User: What is the target, and where does the binder sit?

Model: It is a C2H2-type domain-containing protein, or one domain of it. The binder, a nanobody, sits on a largely helical surface and adjoining loops. All structures and outcomes here are computed, with none measured experimentally.

User: Here is the target: MEGMTHKLRAEYGPQGPAGGVRSWHVVRDEDPATALCGRTMPDDAETRPEQEWGTGLRCCQQCGSLYMHETPHMQGSHPYS

And the starting nanobody: QVQLQESGGGLVQAGDSLRLSCAASGRTDDIHIAGWFRQAPGKEREFVAGIFSSNGSAHYADFVKGRFTISRDNVKNTVYLQMNSLKPEDTAVYYCAAALLYLSGNKRKREDYWGQGTQVTVSS

Here is the predicted structure of the unmutated complex.
């Protein structure tokens, strides 16, 4: 299976972006409207690189778990992907 | 490049415990996720447990049900899988895996590495 790419997308509280990010969710690049956990993401949700999961960001744990199921996804030894 | 070397597998009885180790060497600073997968004969490889390098957050497959614990020693660059209350259905080859993420120019690169596997056999 070709490697899948991911991003983090923001969930906001009732005050919207002005209230800050309530939680960061993992999405697939090819389907950024739906987090791995099933949450629908706002069209204008802020994004961050997947490397930032857990680096001081409040992150959805269900997304983190599901991300791990599909991330170290081996097609054999590849030097680069 | 990252090299992963597993150890700790063996033959045990149902209810016993084992601890698997995965020593990483090479460009270990780029590891984003390290974890364990397993594969029984005739089955697809399946996720067991993983740990994020950023904050040590651990995540488990549902079948683990609190029996296994993943941990990491950052000084030794080693990931452990403590397996308690082992069942015959846990019999499999256990693979250590790491996903590396880094920047090459403006592009994000991902490289996945696997160990050779260690056999765990649980008899009733």
């Amino acid at each position: 299976m070709e490697g899948m790419t991911h991003k983090l997308r923001a969930e906001y509280g009732p005050q919207g972006p002005a209230g800050g990010v309530r939680s960061w969710h993992v999405v697939r690049d090819e389907d950024p409207a739906t987090a791995l956990c099933g949450r629908t993401m706002p069209d204008d949700a802020e994004t961050r690189p997947e490397q930032e999961w857990g680096t001081g960001l409040r992150c959805c744990q269900q997304c983190g778990s599901l991300y791990m199921h599909e991330t170290p996804h081996m097609q054999g030894s590849h030097p680069y992907s | 490049q990252v090299q992963l070397q597993e150890s700790g597998g063996g033959l045990v009885q149902a209810g016993d415990s084992l601890r698997l180790s995965c020593a990483a060497s090479g460009r270990t600073d780029d590891i984003h996720i390290a974890g364990w997968f397993r594969q029984a004969p005739g089955k697809e490889r399946e996720f067991v447990a993983g740990i994020f390098s950023s904050n040590g957050s651990a995540h488990y497959a549902d079948f683990v049900k609190g029996r296994f614990t993943i941990s990491r020693d950052n000084v030794k660059n080693t990931v452990y899988l403590q397996m308690n209350s082992l069942k015959p259905e846990d019999t499999a080859v256990y693979y250590c895996a790491a996903a590396l993420l880094y920047l090459s120019g403006n592009k994000r690169k991902r490289e996945d590495y696997w160990g050779q596997g260690t056999q765990v056999t649980v008899s009733s």

How do they meet?

Model: Binder I33, F47, F52 and H59 surround target M68, while binder F37 meets target P72. Numbering is sequential along each chain, not by an antibody scheme. Changes are always in the binder, each made on the incumbent, the best design so far.

User: What about F52M, S54R and R108N?

Model: F52 touches target W53, G64, Y67 and M68; S54 hydrogen-bonds to target W53's backbone; R108 grazes target P49 and Q51. The round is predicted to be deleterious. No reliable pose emerges, leaving the culprit unclear.

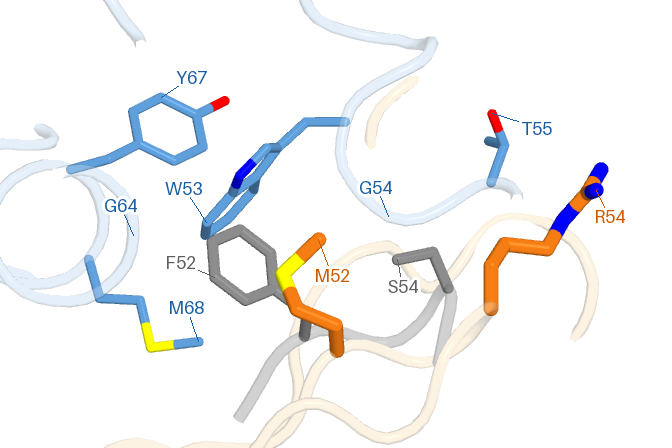
F52M and S54R near target W53 and M68, with old side chains gray, new ones orange and target residues blue. Each close-up shows one of several predicted models, with close polar atoms joined by dashes; only those that persist from model to model count as bonds in the text.

User: S54H, L101E and Y113W?

Model: S54 contacts target W53 and G54, L101 rests against target E50 and Q51, and Y113 brushes target P79. The modelled interaction gets weaker. Placement is uncertain, but the new glutamate might repel target E50.

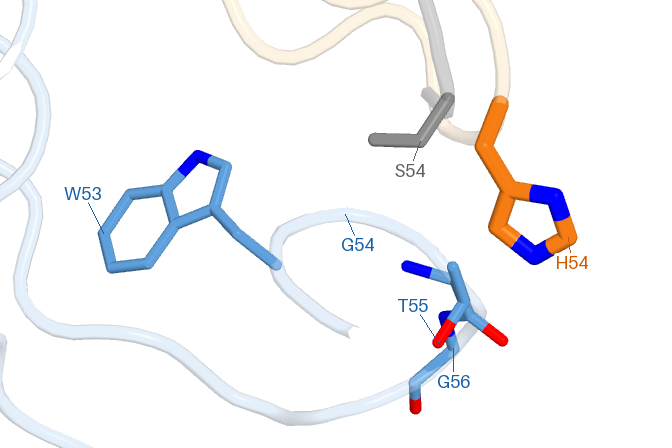
S54H beside target W53 and G54.

User: S54L, S57G and R110G?

Model: All three form hydrogen bonds: S54 to target W53, S57 to target Q61, and R110 to target M4 and T71. This is predicted to be damaging. The geometry is unresolved, though losing polar side chains may contribute.

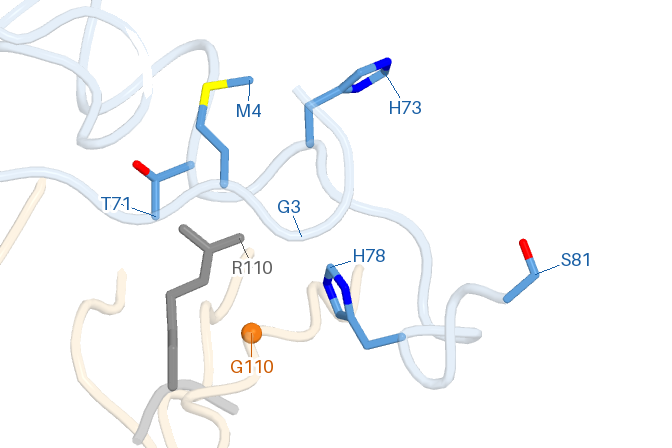
R110G near target M4 and T71.

User: G50W, N55Y and L101H?

Model: G50 just reaches target M68, N55 meets target G54, and L101 meets target E50 and Q51. The modelled interaction weakens, with no dependable pose. Tryptophan may be too large for the glycine's space.

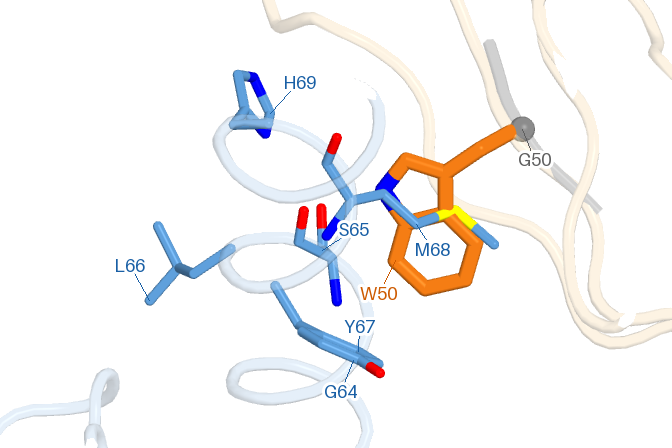
G50W laid onto the earlier pose, near target M68.

User: And G50D alone?

Model: Replacing this glycine beside target M68 is predicted to be deleterious. New contacts are uncertain, but both substitutions suggest little room for a side chain.

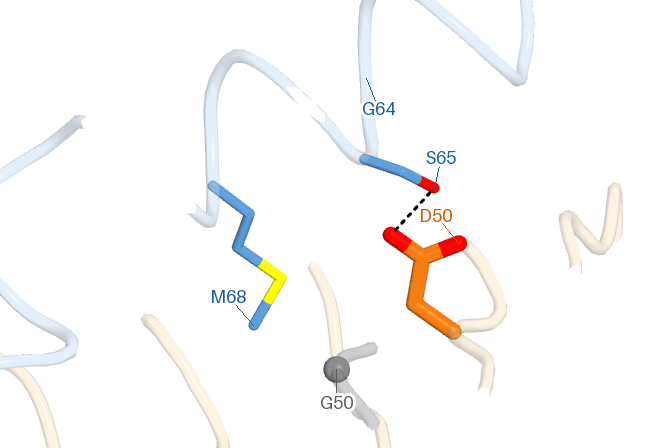
G50D near target G64, S65 and M68.

User: What does Y113N do?

Model: Y113 only skims target P79. The change is predicted to be neutral, and the starting design remains the incumbent. Asparagine makes no lasting contact, suggesting the ring contributes little.

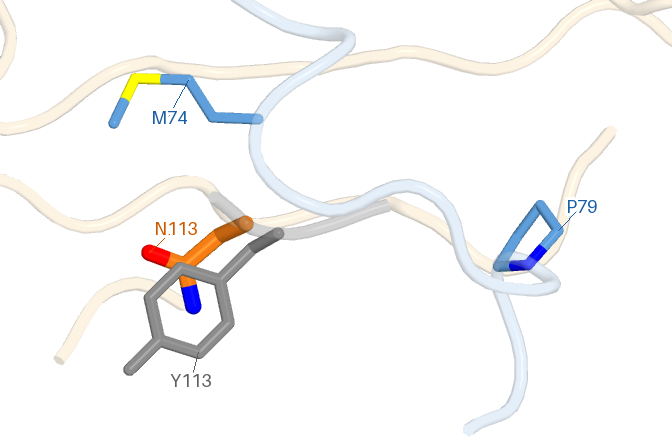
Y113N near target M74 and P79.

User: N55L, H59Y and Y102I?

Model: N55 touches target G54; H59 lies against target Q61, G64, S65 and M68; Y102 has no steady partner. Together they are predicted to be damaging. Without a trustworthy pose, contacts cannot explain why.

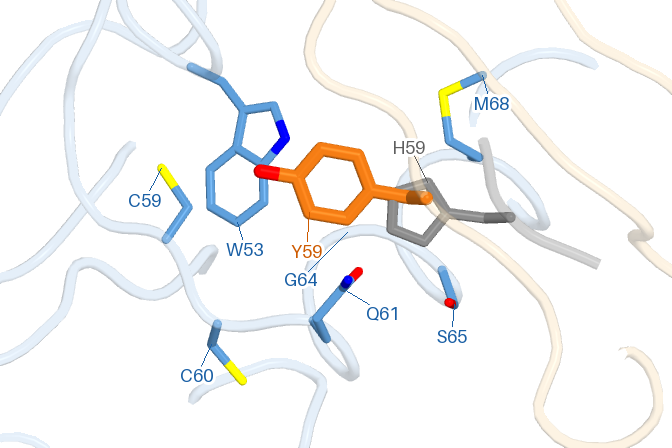
H59Y near target W53, Q61 and M68.

User: How about D112T?

Model: D112 rests against target P72. The modelled interaction gets stronger, and D112T is carried forward. Threonine has no steady contact here, but binder R110 trades packing against target T71 for a salt bridge with target E50. Removing a nearby negative charge may free that arginine.

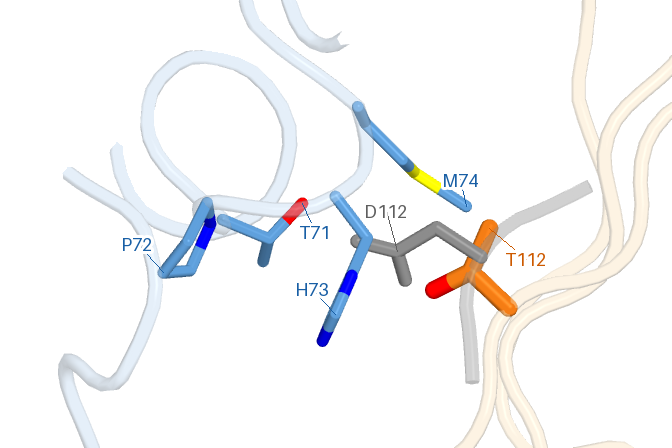
D112T near target T71 and P72.

User: F52M, A99N and K107R?

Model: F52 sits against target W53, G64, Y67 and M68, while A99 and K107 lack stable contacts. The round is predicted to be strongly deleterious. No clear pose results; losing the aromatic ring may matter.

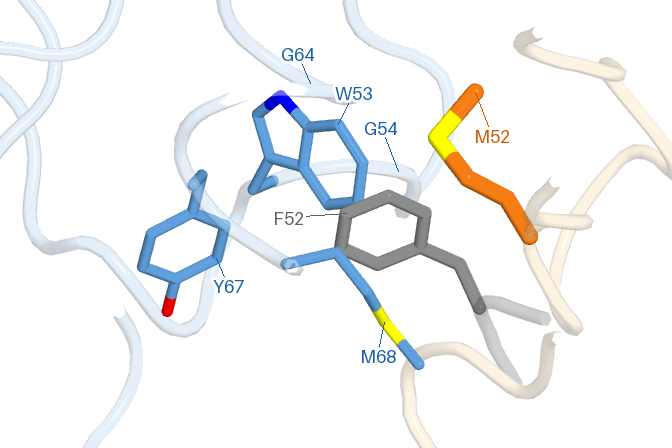
F52M near target W53, Y67 and M68.

User: S57Y by itself?

Model: S57 touches target W53 and hydrogen-bonds to target Q61. The modelled interaction gets much weaker. Placement is unreliable, but tyrosine probably cannot reproduce serine's compact polar fit.

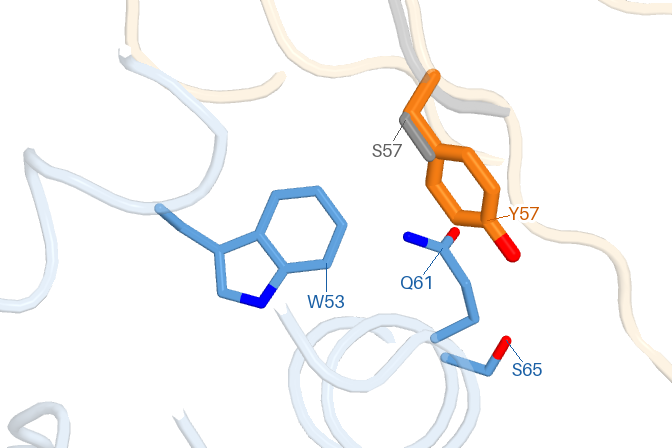
S57Y laid onto the earlier pose, near target W53 and Q61.

User: S54Y, A98I and R108Y?

Model: S54 bonds to target W53's backbone, A98 has no regular contact, and R108 now hydrogen-bonds to target Q51. These changes are predicted to be severely damaging. The pose is uncertain; added bulk or lost hydrogen bonds could be responsible.

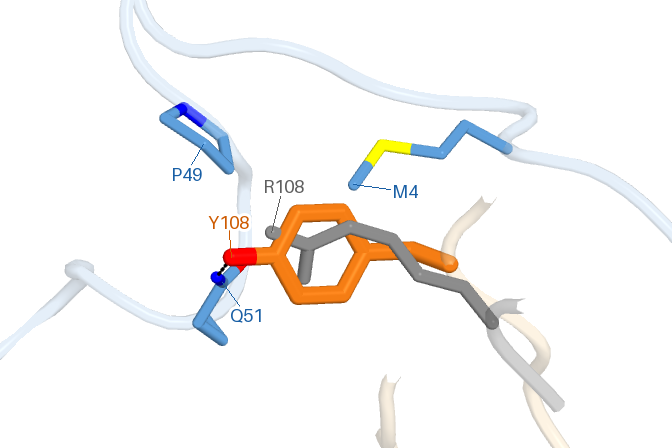
R108Y near target P49 and Q51.

User: H59N, A98G and L101Y?

Model: H59 now adds hydrogen bonding with target S65 to its packing, A98 lacks a partner, and L101 meets target E50 and Q51. The modelled interaction weakens sharply, without a convincing pose. Asparagine may cover the helix less well than a ring.

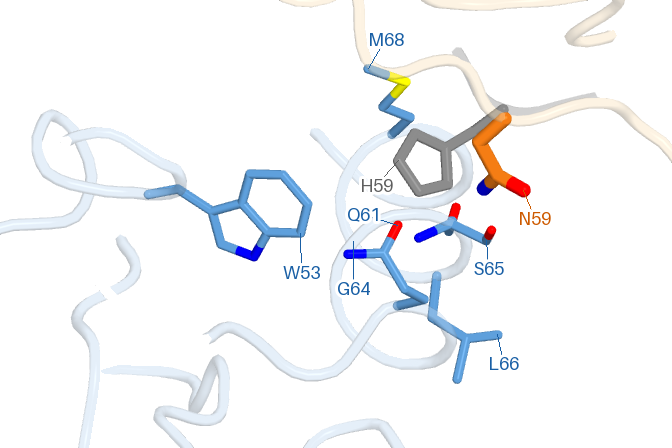
H59N laid onto the earlier pose, near target S65 and M68.

User: N55D, H59Y and K107R?

Model: N55 touches target G54, H59 bonds to target S65, and K107 has no steady contact. The combination is predicted to be beneficial and becomes the incumbent.

D55 hydrogen-bonds to the backbone of target G54 and G56. Y59 gives up target S65, hydrogen-bonds to target W53, and packs against it and target C59, Q61, G64 and M68. R107 bonds to target S77 and lies along target H78 and P79. Meanwhile, binder H32 lets go of target Y67. No change earns sole credit, and since H59Y and K107R each appear in earlier losing rounds, context probably matters.

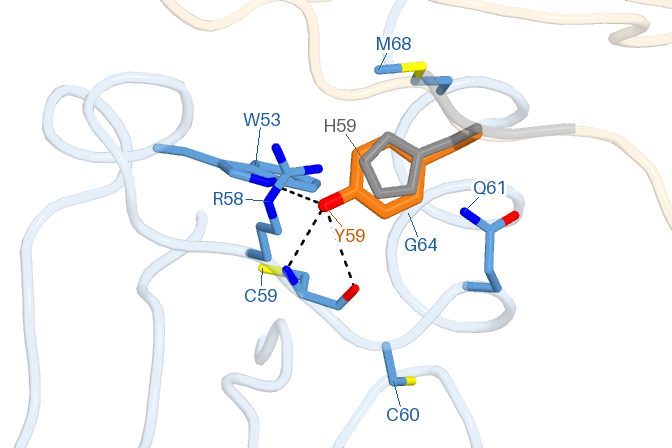
H59Y near target W53, C59 and Q61, with the old binder laid onto the new pose.

User: Y59F, R107G and T112S?

Model: Y59 bonds to target W53, R107 holds target S77 through P79, and T112 now contacts target P72 and Q75. The modelled interaction becomes far weaker. New contacts are unclear, but losing tyrosine's hydroxyl and arginine's reach plausibly hurts.

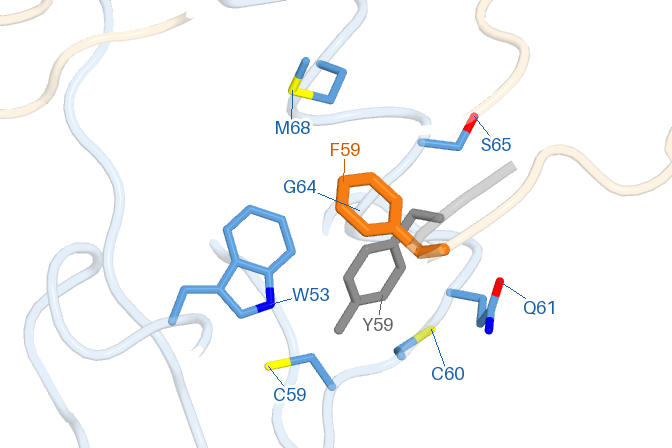
Y59F near target W53 and Q61.

User: F52N, S57E and L103M?

Model: F52 touches target W53, G54 and M68, S57 no longer has a steady partner, and L103 meets target Y80. The round is predicted to be highly deleterious. No pose is dependable; polar asparagine may suit that hydrophobic patch poorly.

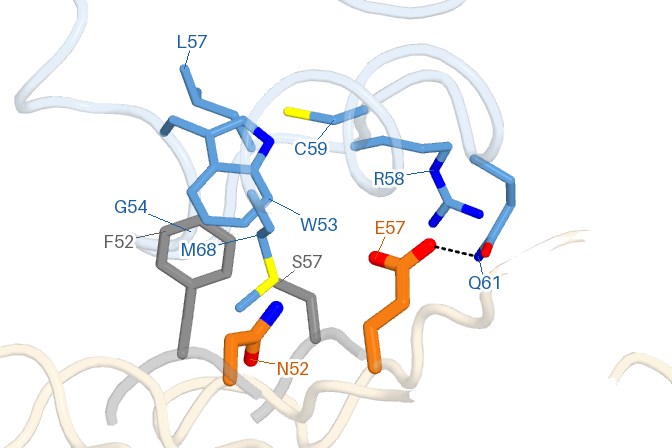
F52N and S57E near target W53, Q61 and M68.

User: I33N, Y59W and L101N?

Model: I33 covers target Y67 and M68, Y59 bonds to target W53, and L101 meets target E50 and Q51. This is predicted to be very damaging. The arrangement is unresolved, though lost hydrophobic packing or crowding by tryptophan could explain it.

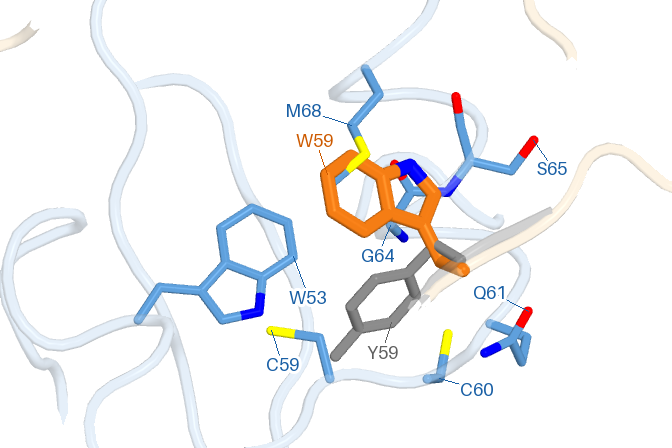
Y59W laid onto the earlier pose, near target W53 and M68.

User: What about F52M alone?

Model: F52 lies against target W53, G54 and M68. The modelled interaction gets much weaker, with no reliable placement. In these surroundings, flexible methionine may fill the space less well than a rigid ring.

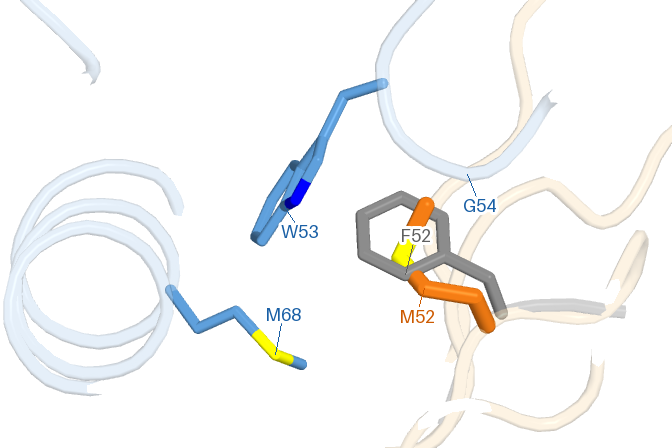
F52M beside target W53, G54 and M68.

User: I33F, F52M and A99N?

Model: I33 touches target Y67 and M68, F52 touches target W53, G54 and M68, and A99 has no stable contact. The trio is predicted to be advantageous and is carried forward.

F33 keeps isoleucine's partners and adds target P72, M52 keeps phenylalanine's, and N99 grazes target T71 and P72. Binder H32 regains target Y67. A ring at 33 may compensate for the one lost at 52, since both meet target M68. The earlier loss with F52M and A99N fits that reading, but I33F is never isolated.

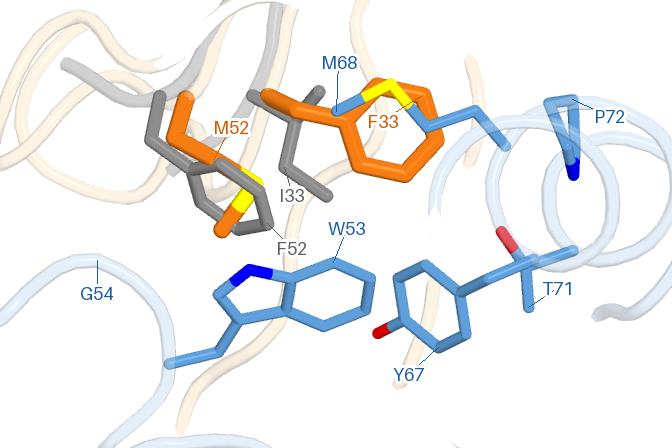
F52M and I33F near target W53, Y67, M68 and P72.

User: A58T, L103R and K109R?

Model: A58's backbone bonds to target Q61, L103 touches target Y80, and K109 touches target S77. The changes are predicted to be tolerated, without gain, so the incumbent stays. Those contacts persist, and R103 adds a hydrogen bond to target Y80 while binder D55 loses one to target G56, perhaps cancelling out.

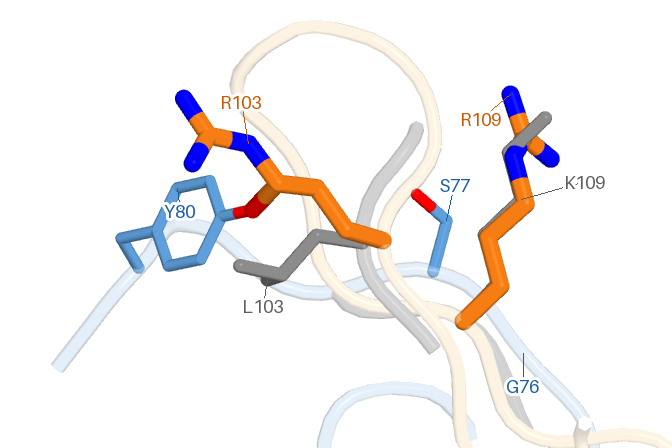
K109R and L103R near target S77 and Y80.

User: Which design is best overall?

Model: The one carrying I33F, F52M, N55D, H59Y, A99N, K107R and D112T. Its modelled interaction is far stronger than the starting design's, with moderate confidence in the interface.

Its sequence is: QVQLQESGGGLVQAGDSLRLSCAASGRTDDIHFAGWFRQAPGKEREFVAGIMSSDGSAYYADFVKGRFTISRDNVKNTVYLQMNSLKPEDTAVYYCAANLLYLSGNRRKRETYWGQGTQVTVSS

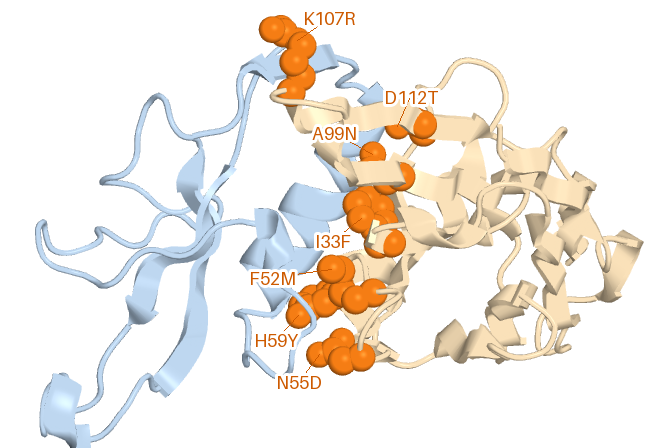
The final complex, target pale blue and binder pale orange, with changed side chains as orange spheres.

User: What does this target want from a binder?

Model: The predictions favor hydrophobic cover over target W53, Y67, M68 and P72, supplied by binder aromatics at 33, 37 and 47 and methionine at 52, which succeeds only alongside F33 and N99. Around that core, they favor a hydrogen-bonding set: binder Y59 for target W53, binder D55 for the loop at target G54, and binder R107 for target S77. Binder R108 and R110 pair with target E50, and threonine is preferred to aspartate at binder 112.

They disfavor aspartate, and probably bulk, at binder 50, tyrosine at 57, and removing the ring at 52 without compensating changes nearby.